Mutations in a minibinder against a Terriglobales PD(D/E)XK endonuclease domain

A methionine on a β-strand lay at the heart of the binding site on the target, a PD(D/E)XK endonuclease domain-containing protein from Terriglobales. All structures and binding effects described here, however plausible, were computed rather than measured.

Target sequence: MAPMKNQGLSTAVKSTGIKDRGHQTQWAAQFAVASELCKRGYEVAFTSGHTTPVADLMVVSPIAKKMFLVDVKGLYRKNPWLINRKLQREDLYYVLAYVPQNEPNQFFIMTQQQTMQLIQDNLNKRSKADDYRVTGFAFNVASPYSVSPYGEWKTLPK

Starting 86-residue minibinder: SEDDIEELFREAFEINRRSSSSSSDSSFVRRSARRILRLLEKALKKYKSSRARRLRRRAKRVLRSGSIDVVEVMILVARFFRLASQ

Predicted starting complex, target first:
């Protein structure tokens, strides 16, 4: 498993260590996204630990006859989304999942191209600052990509 | 083995990319699909559950069919990963 996803039988932290809220949030987000995808008829598998994964979920749409990858980013508060730039890949999608303790989950679904564009737009707005180690964008920048918990997630292959 | 799992992942996404192309080599896709199905049967022998046995039998049936449905192969790969991640 990756650093936030390196949970096999032992976390990257010790089994008795202080819980990293980000680690728990990431798992909550992945389970929530997987649940929503299963409800919509997708075949879903976690890619944890066994491959050279570029994403968290392997997904098959029987209707679209396509296999694709979903990378999940979870937040429990409305902080900025932190997303690293990656090489372009047409079969990779991002699902940003706001999974707060006391309100309904919210999901934002983007192609990799859309996600990379938002990251680039944010970098351009930060000017020529030398703080290039922080990538991503503000929470509300994802708002146009919001999806209903009650309907199709139309950005994904059907 | 872990090598088999990684090979399955790579082969499945290569077929997915190739099968999406309008001018894809259907012969290559079909040969790759057969290779994936054989690899699935091999990997599934390690698992003793009834779910693994059913999955292996299904892979065998698809391999013996006269026309291999690529989406069925993709589904079988995903179901194998689900089993292997437990």
């Amino acid at each position: 498993m990756a650093p936030m996803k390196n949970q096999g039988l032992s976390t990257a932290v010790k089994s008795t260590g202080i819980k990293d809220r980000g680690h728990q949030t990431q798992w909550a987000a992945q389970f929530a996204v997987a649940s929503e995808l299963c409800k919509r008829g997708y075949e879903v598998a976690f890619t944890s630990g066994h491959t050279t994964p570029v994403a968290d979920l392997m997904v098959v749409s029987p209707i679209a006859k396509k296999m694709f990858l979903v990378d999940v980013k979870g937040l429990y508060r409305k902080n900025p989304w932190l997303i690293n730039r990656k090489l372009q890949r047409e079969d990779l999608y991002y699902v940003l999942a706001y999974v707060p303790q006391n309100e309904p989950n919210q999901f934002f679904i983007m192609t990799q191209q859309q996600t990379m564009q938002l990251i680039q737009d944010n970098l351009n707005k930060r000017s020529k600052a030398d703080d290039y180690r922080v990538t991503g964008f503000a929470f509300n920048v994802a708002s146009p990509y919001s999806v209903s918990p009650y309907g199709e997630w139309k950005t994904l292959p059907k | 083995s872990e090598d088999d799992i990684e090979e399955l992942f790579r082969e499945a996404f290569e077929i997915n990319r190739r099968s999406s192309s309008s001018s894809s080599d259907s012969s290559f896709v079909r040969r790759s699909a057969r290779r994936i199905l054989r690899l699935l049967e091999k990997a599934l022998k390690k698992y003793k559950s009834s779910r693994a046995r059913r999955l292996r039998r299904r892979a065998k049936r698809v391999l013996r069919s006269g026309s291999i449905d690529v989406v069925e192969v993709m589904i079988l790969v995903a179901r194998f990963f689900r089993l292997a991640s437990q």

That methionine, Met67, formed a hydrophobic patch with target Met58, Val60 and Leu69, bordered by charged side chains and a polar loop spanning Thr47 to Pro53. Binder helices 1 and 4 covered this surface. Each mutant was made from the working design, the best binder up to that point.

In p.Glu6Arg/p.Met74Val, the replaced glutamate had touched target Thr51, and the methionine target Val60, Lys66 and Met67. The mutant was predicted to be a far worse binder than the working design. It could not be placed reliably on the target, so no contacts explained the loss.

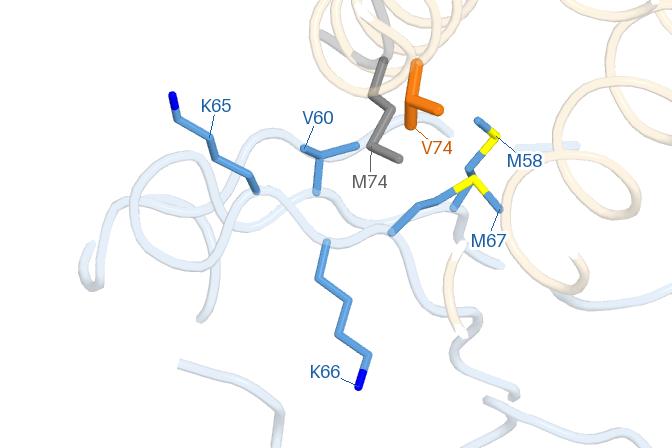
p.Met74Val near target Val60 and Met67, with the old side chain gray, the new one orange and target residues blue. Each close-up shows one of several predicted models, with close polar atoms joined by dashes; the discussion ignores those that don't recur across predictions.

The p.Ile5Val/p.Phe9Tyr mutant altered helix 1, where Ile5 met target His50 and Phe9 met target Thr51, Met58 and Leu69. All told, modelled binding was much weaker. Val5 kept its contact, but Tyr9 left target Met58 and hydrogen-bonded to Arg89, suggesting that the hydroxyl redirected the ring.

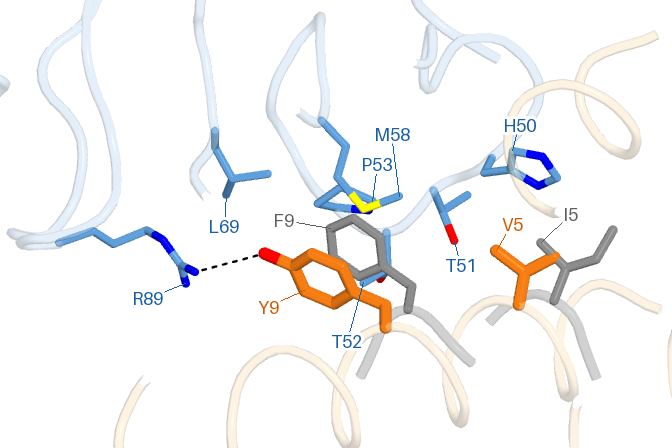
p.Ile5Val/p.Phe9Tyr with target His50, Met58 and Arg89.

Before p.Asn16Leu/p.Val77Trp, Asn16 hydrogen-bonded to the backbone of target Met67, and Val77 grazed the patch. The computed effect on binding was detrimental. Both new residues reached target Met58, but the binder shifted and Phe9 left the patch. Added hydrophobic bulk apparently did not repay the lost bond.

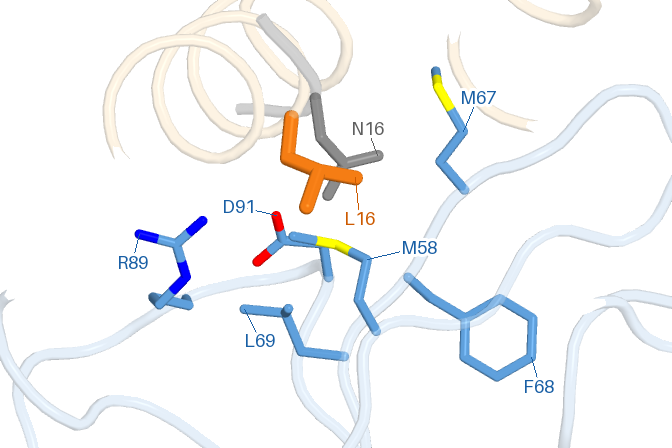
p.Asn16Leu near target Met58, Met67 and Leu69, with the old binder laid onto the new pose.

The mutations p.Arg82His/p.Ser85His removed an arginine bonded to target Glu43 and the Val44 backbone, and a serine skimming the polar loop. They were predicted to be highly detrimental. His85 met target Ser48, but His82, shorter and mostly uncharged, kept neither bond, the likely cost.

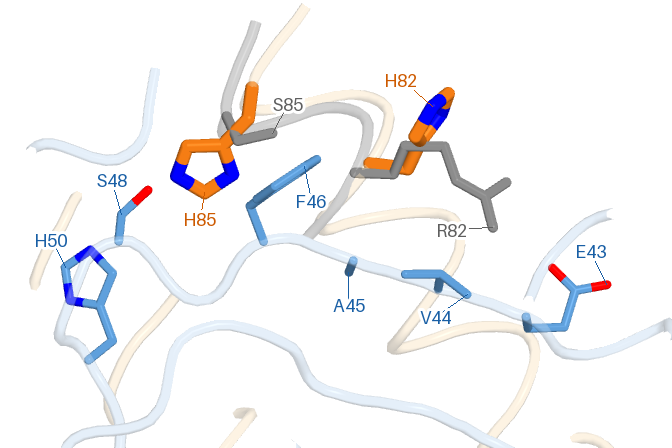
p.Arg82His/p.Ser85His with target Glu43, Val44 and Ser48.

The p.Phe9Trp/p.Arg82Gln/p.Ser85Asn mutant changed the same pair and the ring lying against target Met58 and Leu69. It was modelled as a far poorer binder. Gln82 kept the backbone bond, Asn85 bonded to target Phe46 and Ser48, and Trp9 leaned toward the loop. Losing the salt bridge, along with Phe13 and Phe81 contacts to target Met58, probably outweighed these gains.

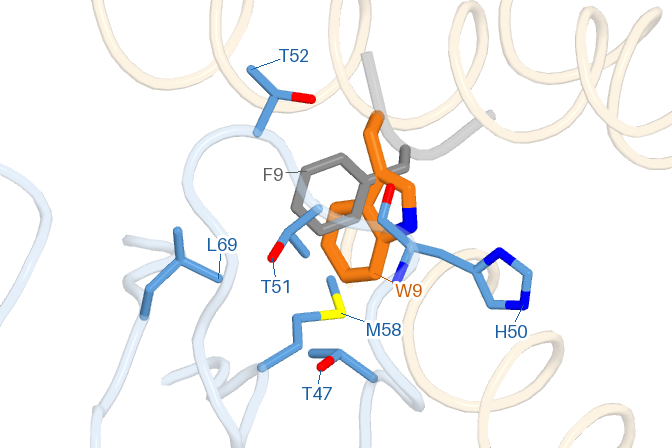
p.Phe9Trp with target Thr47, His50, Thr51 and Met58.

In p.Met74Leu/p.Arg79Met/p.Ser85Asp, the old residues had respectively covered target Val60, Lys66 and Met67, paired with target Glu43, and brushed the loop. Overall, predicted binding fell sharply. Asp85 bonded to target Ser48, but Leu74 no longer reached target Lys66 and Met79 could form no salt bridge; either loss may have mattered.

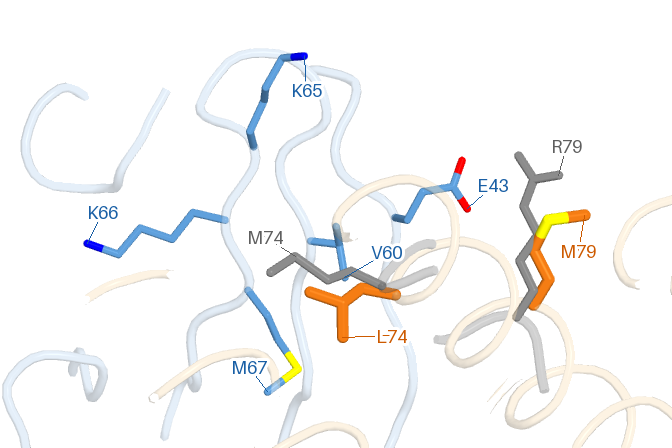
p.Met74Leu/p.Arg79Met with target Glu43, Val60, Lys66 and Met67.

With p.Asn16Ser/p.Ile75Asn, the binder gave up the asparagine bonded to target Met67 and an isoleucine resting against target Glu43 and Pro62. The expected effect on binding was severely unfavorable. No dependable complex emerged, leaving the cause uncertain.

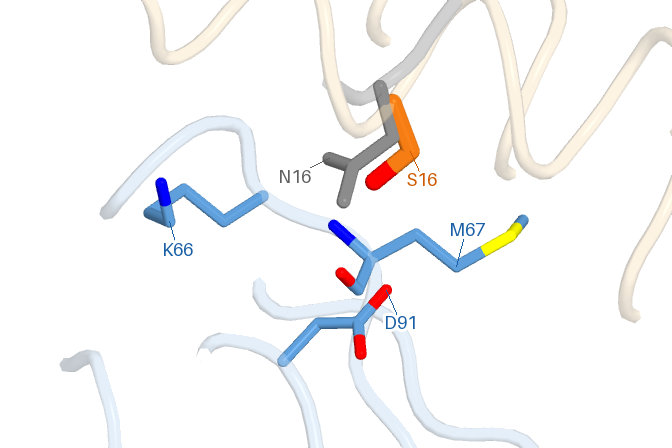
p.Asn16Ser near target Lys66, Met67 and Asp91, with the mutant laid onto the earlier design's pose.

The pair p.Phe9Leu/p.Ser20Asn replaced the ring spanning target Thr51, Met58 and Leu69, and a serine just reaching target Lys66. It was predicted to harm binding. Asn20 settled against that lysine, but Leu9 lost target Leu69, perhaps giving up packing with no polar bonds in return.

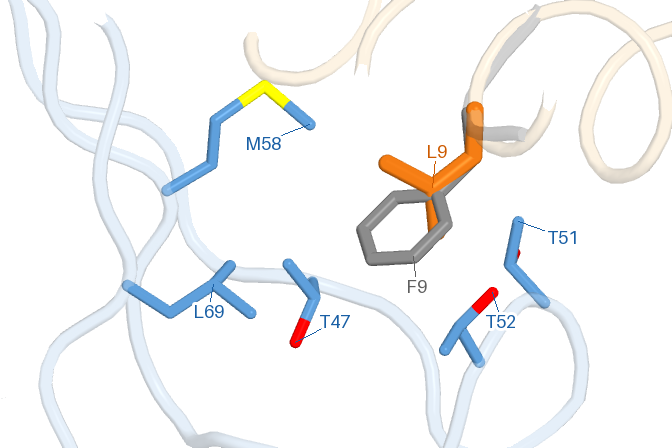
p.Phe9Leu with target Thr51, Met58 and Leu69.

Before p.Ile5Gln/p.Ser19Tyr, Ile5 touched target His50, whereas Ser19 had no stable partner. The mutant was predicted to be a better binder and became the working design. Gln5 hydrogen-bonded to target Ser48, while Tyr19 only brushed target Lys65. An amide plausibly suited the polar loop, although neither mutation was tested alone.

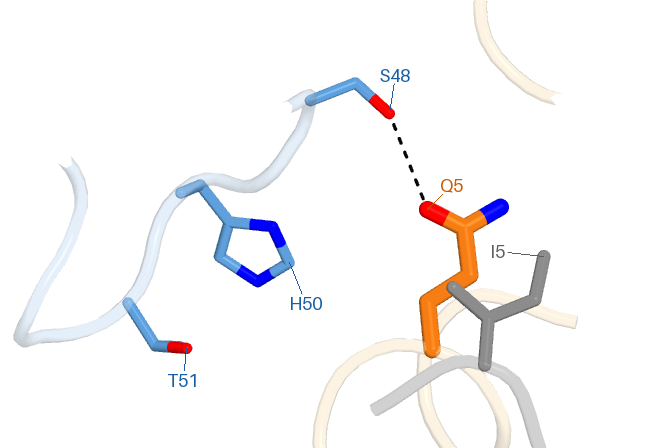
p.Ile5Gln with target Ser48, His50 and Thr51.

In p.Ser20Asp/p.Met74Phe, the serine had grazed target Lys65 and Lys66, and the methionine had covered target Val60 and Met67. On balance, modelled binding strengthened, and both mutations were kept. Asp20 made no lasting contact, while Phe74 held the methionine's partners and added target Lys66. A broad, rigid ring may have covered these strands better than methionine, leucine or valine.

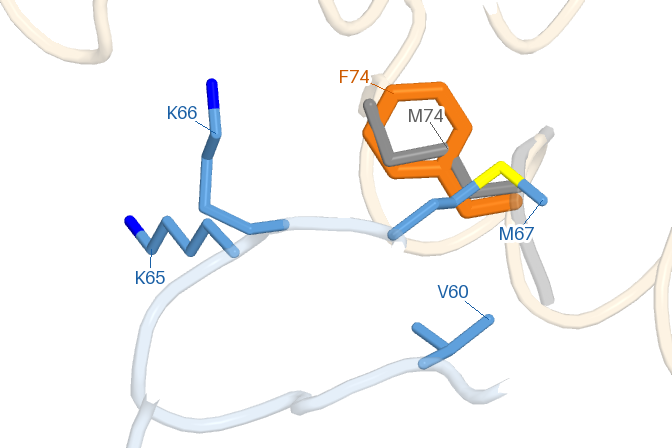
p.Met74Phe with target Val60, Lys66 and Met67.

The mutations p.Ile75Asn/p.Arg79Asn replaced two neighbors of target Glu43, one packed against it and one paired with its charge. Their computed effect was strongly detrimental. Both asparagines scarcely reached the glutamate, presumably being too short and lacking a complementary charge.

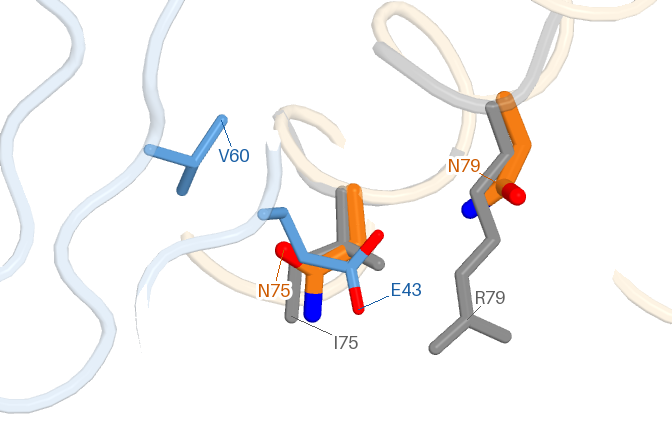
p.Ile75Asn/p.Arg79Asn with target Glu43 and Val60.

The pair p.Arg10Gln/p.Val77Ala changed an arginine without a steady partner and a valine lightly touching target Met58. It was predicted to impair binding. Contacts at both positions were unchanged, but Phe9 lost target Thr52 and Phe81 lost target Thr47, hinting at an indirect effect.

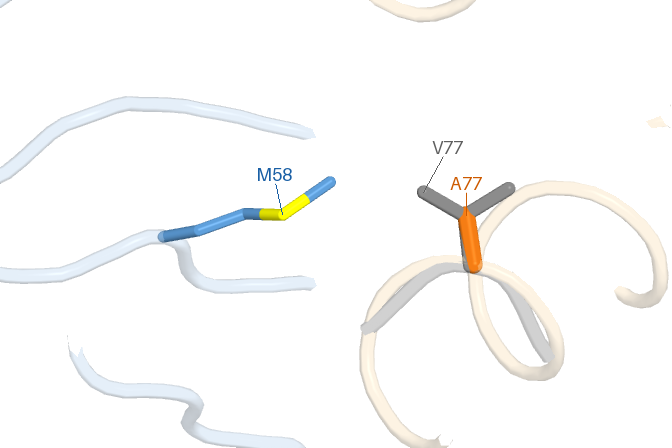
p.Val77Ala with target Met58.

Before p.Glu2Asn/p.Phe9Glu/p.Asp69Glu, Glu2 touched target Thr51, Phe9 lay against target Thr52, Met58 and Leu69, and Asp69, in a binder loop, had no steady partner. The mutant was modelled as a better binder and became the working design. The pose shifted, with Glu9 hydrogen-bonding to target Ser48 and Thr51, and Gln5 to the target Phe46 backbone. Binder Glu69 formed a salt bridge with target Lys65, while Asn2 disengaged. Together, the new polar bonds seemingly outweighed the lost hydrophobic packing.

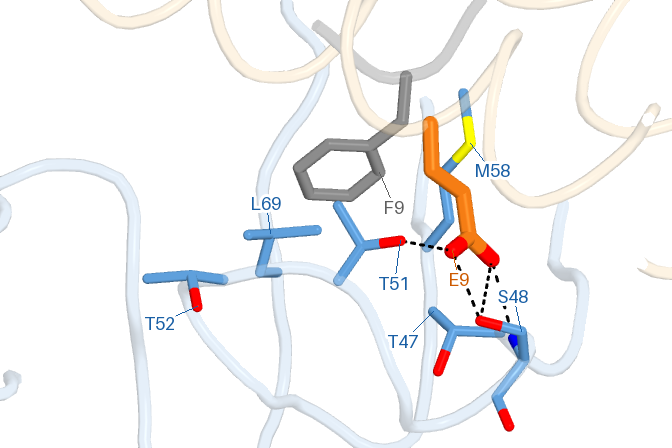
p.Phe9Glu with target Thr47, Ser48, Thr51 and Met58.

The p.Ala12Phe/p.Asn16Trp/p.Val77Tyr mutant enlarged an alanine skimming target Met67, an asparagine bonded to target Met67 and Asp91, and a valine against target Met58. Altogether, expected binding was far weaker. All three aromatics reached the patch, but the backbone bonds to target Met67 and Phe46 disappeared, possibly because the bulk displaced helix 1.

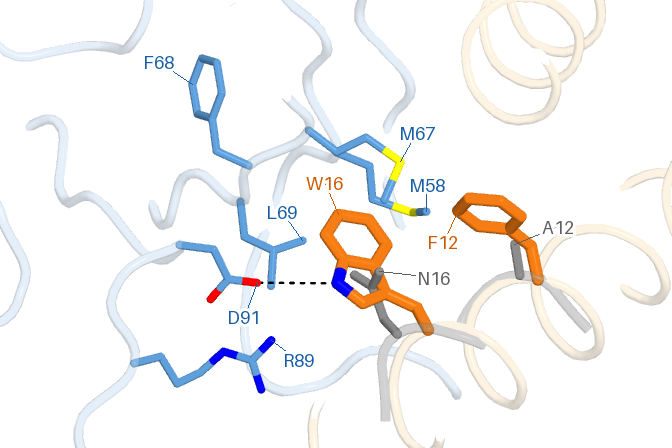
p.Ala12Phe/p.Asn16Trp near target Met58, Met67 and Asp91, with the old binder laid onto the new pose.

In p.Glu69Pro/p.Arg82Lys, the outgoing residues had formed salt bridges with target Lys65 and Glu43, respectively. The predicted effect on binding was unfavorable. Pro69 lost its bridge, and Lys82 kept its own but missed the target Val44 backbone, suggesting that arginine's branched head served both partners better.

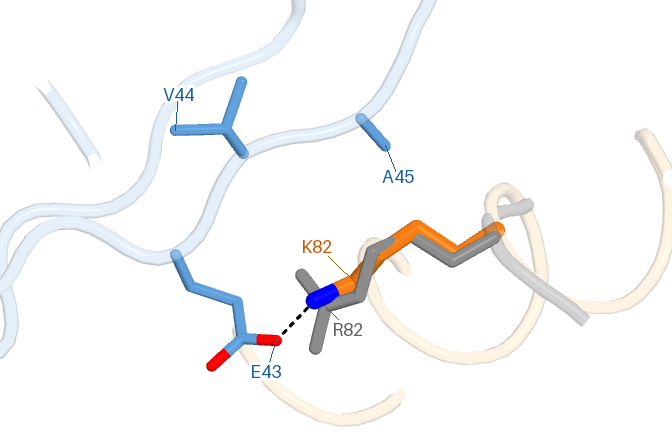
p.Arg82Lys with target Glu43, Val44 and Ala45.

The mutations p.Gln5Tyr/p.Arg17Trp/p.Arg79Tyr replaced residues that respectively bonded to target Phe46, grazed target Arg89 and paired with target Glu43. They were computed to be detrimental. Tyr5 kept the backbone bond and Trp17 lay against target Arg89, but Tyr79 traded the salt bridge for a hydrogen bond, perhaps a poor exchange.

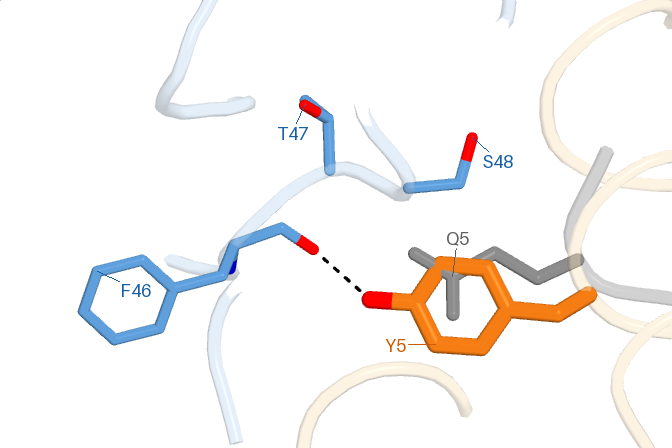
p.Gln5Tyr with target Phe46, Thr47 and Ser48.

Before p.Gln5Pro/p.Glu9His/p.Phe13Asp, Gln5 and Glu9 supplied hydrogen bonds to target Phe46, Ser48 and Thr51, and Phe13 covered target Met67 and Leu69. The mutant was predicted to be a much worse binder. The pose moved and those bonds vanished, while Asp13 paired with target Arg89 but approached the like-charged Asp91. Lost bonds, lost packing and repulsion may all have contributed.

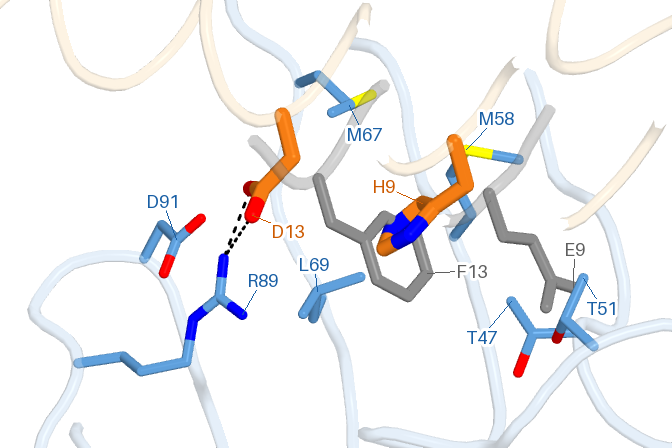
p.Glu9His/p.Phe13Asp with target Met58, Arg89 and Asp91.

The best design overall carried p.Glu2Asn/p.Ile5Gln/p.Phe9Glu/p.Ser19Tyr/p.Ser20Asp/p.Asp69Glu/p.Met74Phe. It had a confidently modelled interface and was predicted to bind far better than the start.

Final sequence: SNDDQEELEREAFEINRRYDSSSSDSSFVRRSARRILRLLEKALKKYKSSRARRLRRRAKRVLRSGSIEVVEVFILVARFFRLASQ

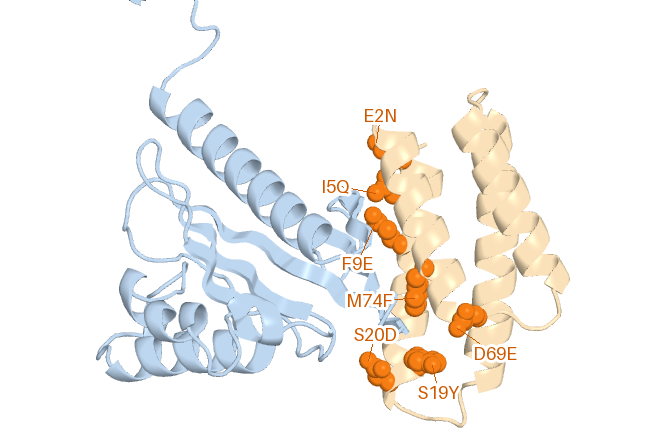
The final complex, with the target pale blue, the binder pale orange and side chains differing from the start as orange spheres.

The predictions favored a hydrophobic center with polar anchors around it, although mutations always came in groups and individual roles remained inferences. Binder Phe13, Phe74, Ile75, Val77 and Phe81 covered the patch around target Met58 and Met67, while Asn16 held the latter's backbone. Toward the target's polar loop, the preferred residues were the hydrogen-bonding Gln5 and Glu9. Target Glu43 was best matched by arginines at binder positions 79 and 82, and target Lys65 by glutamate at binder position 69. The predictions disfavored designs that replaced either arginine, crowded positions 12, 16 and 77 with aromatics, placed valine or leucine at 74, or put short polar side chains at 13 or 75.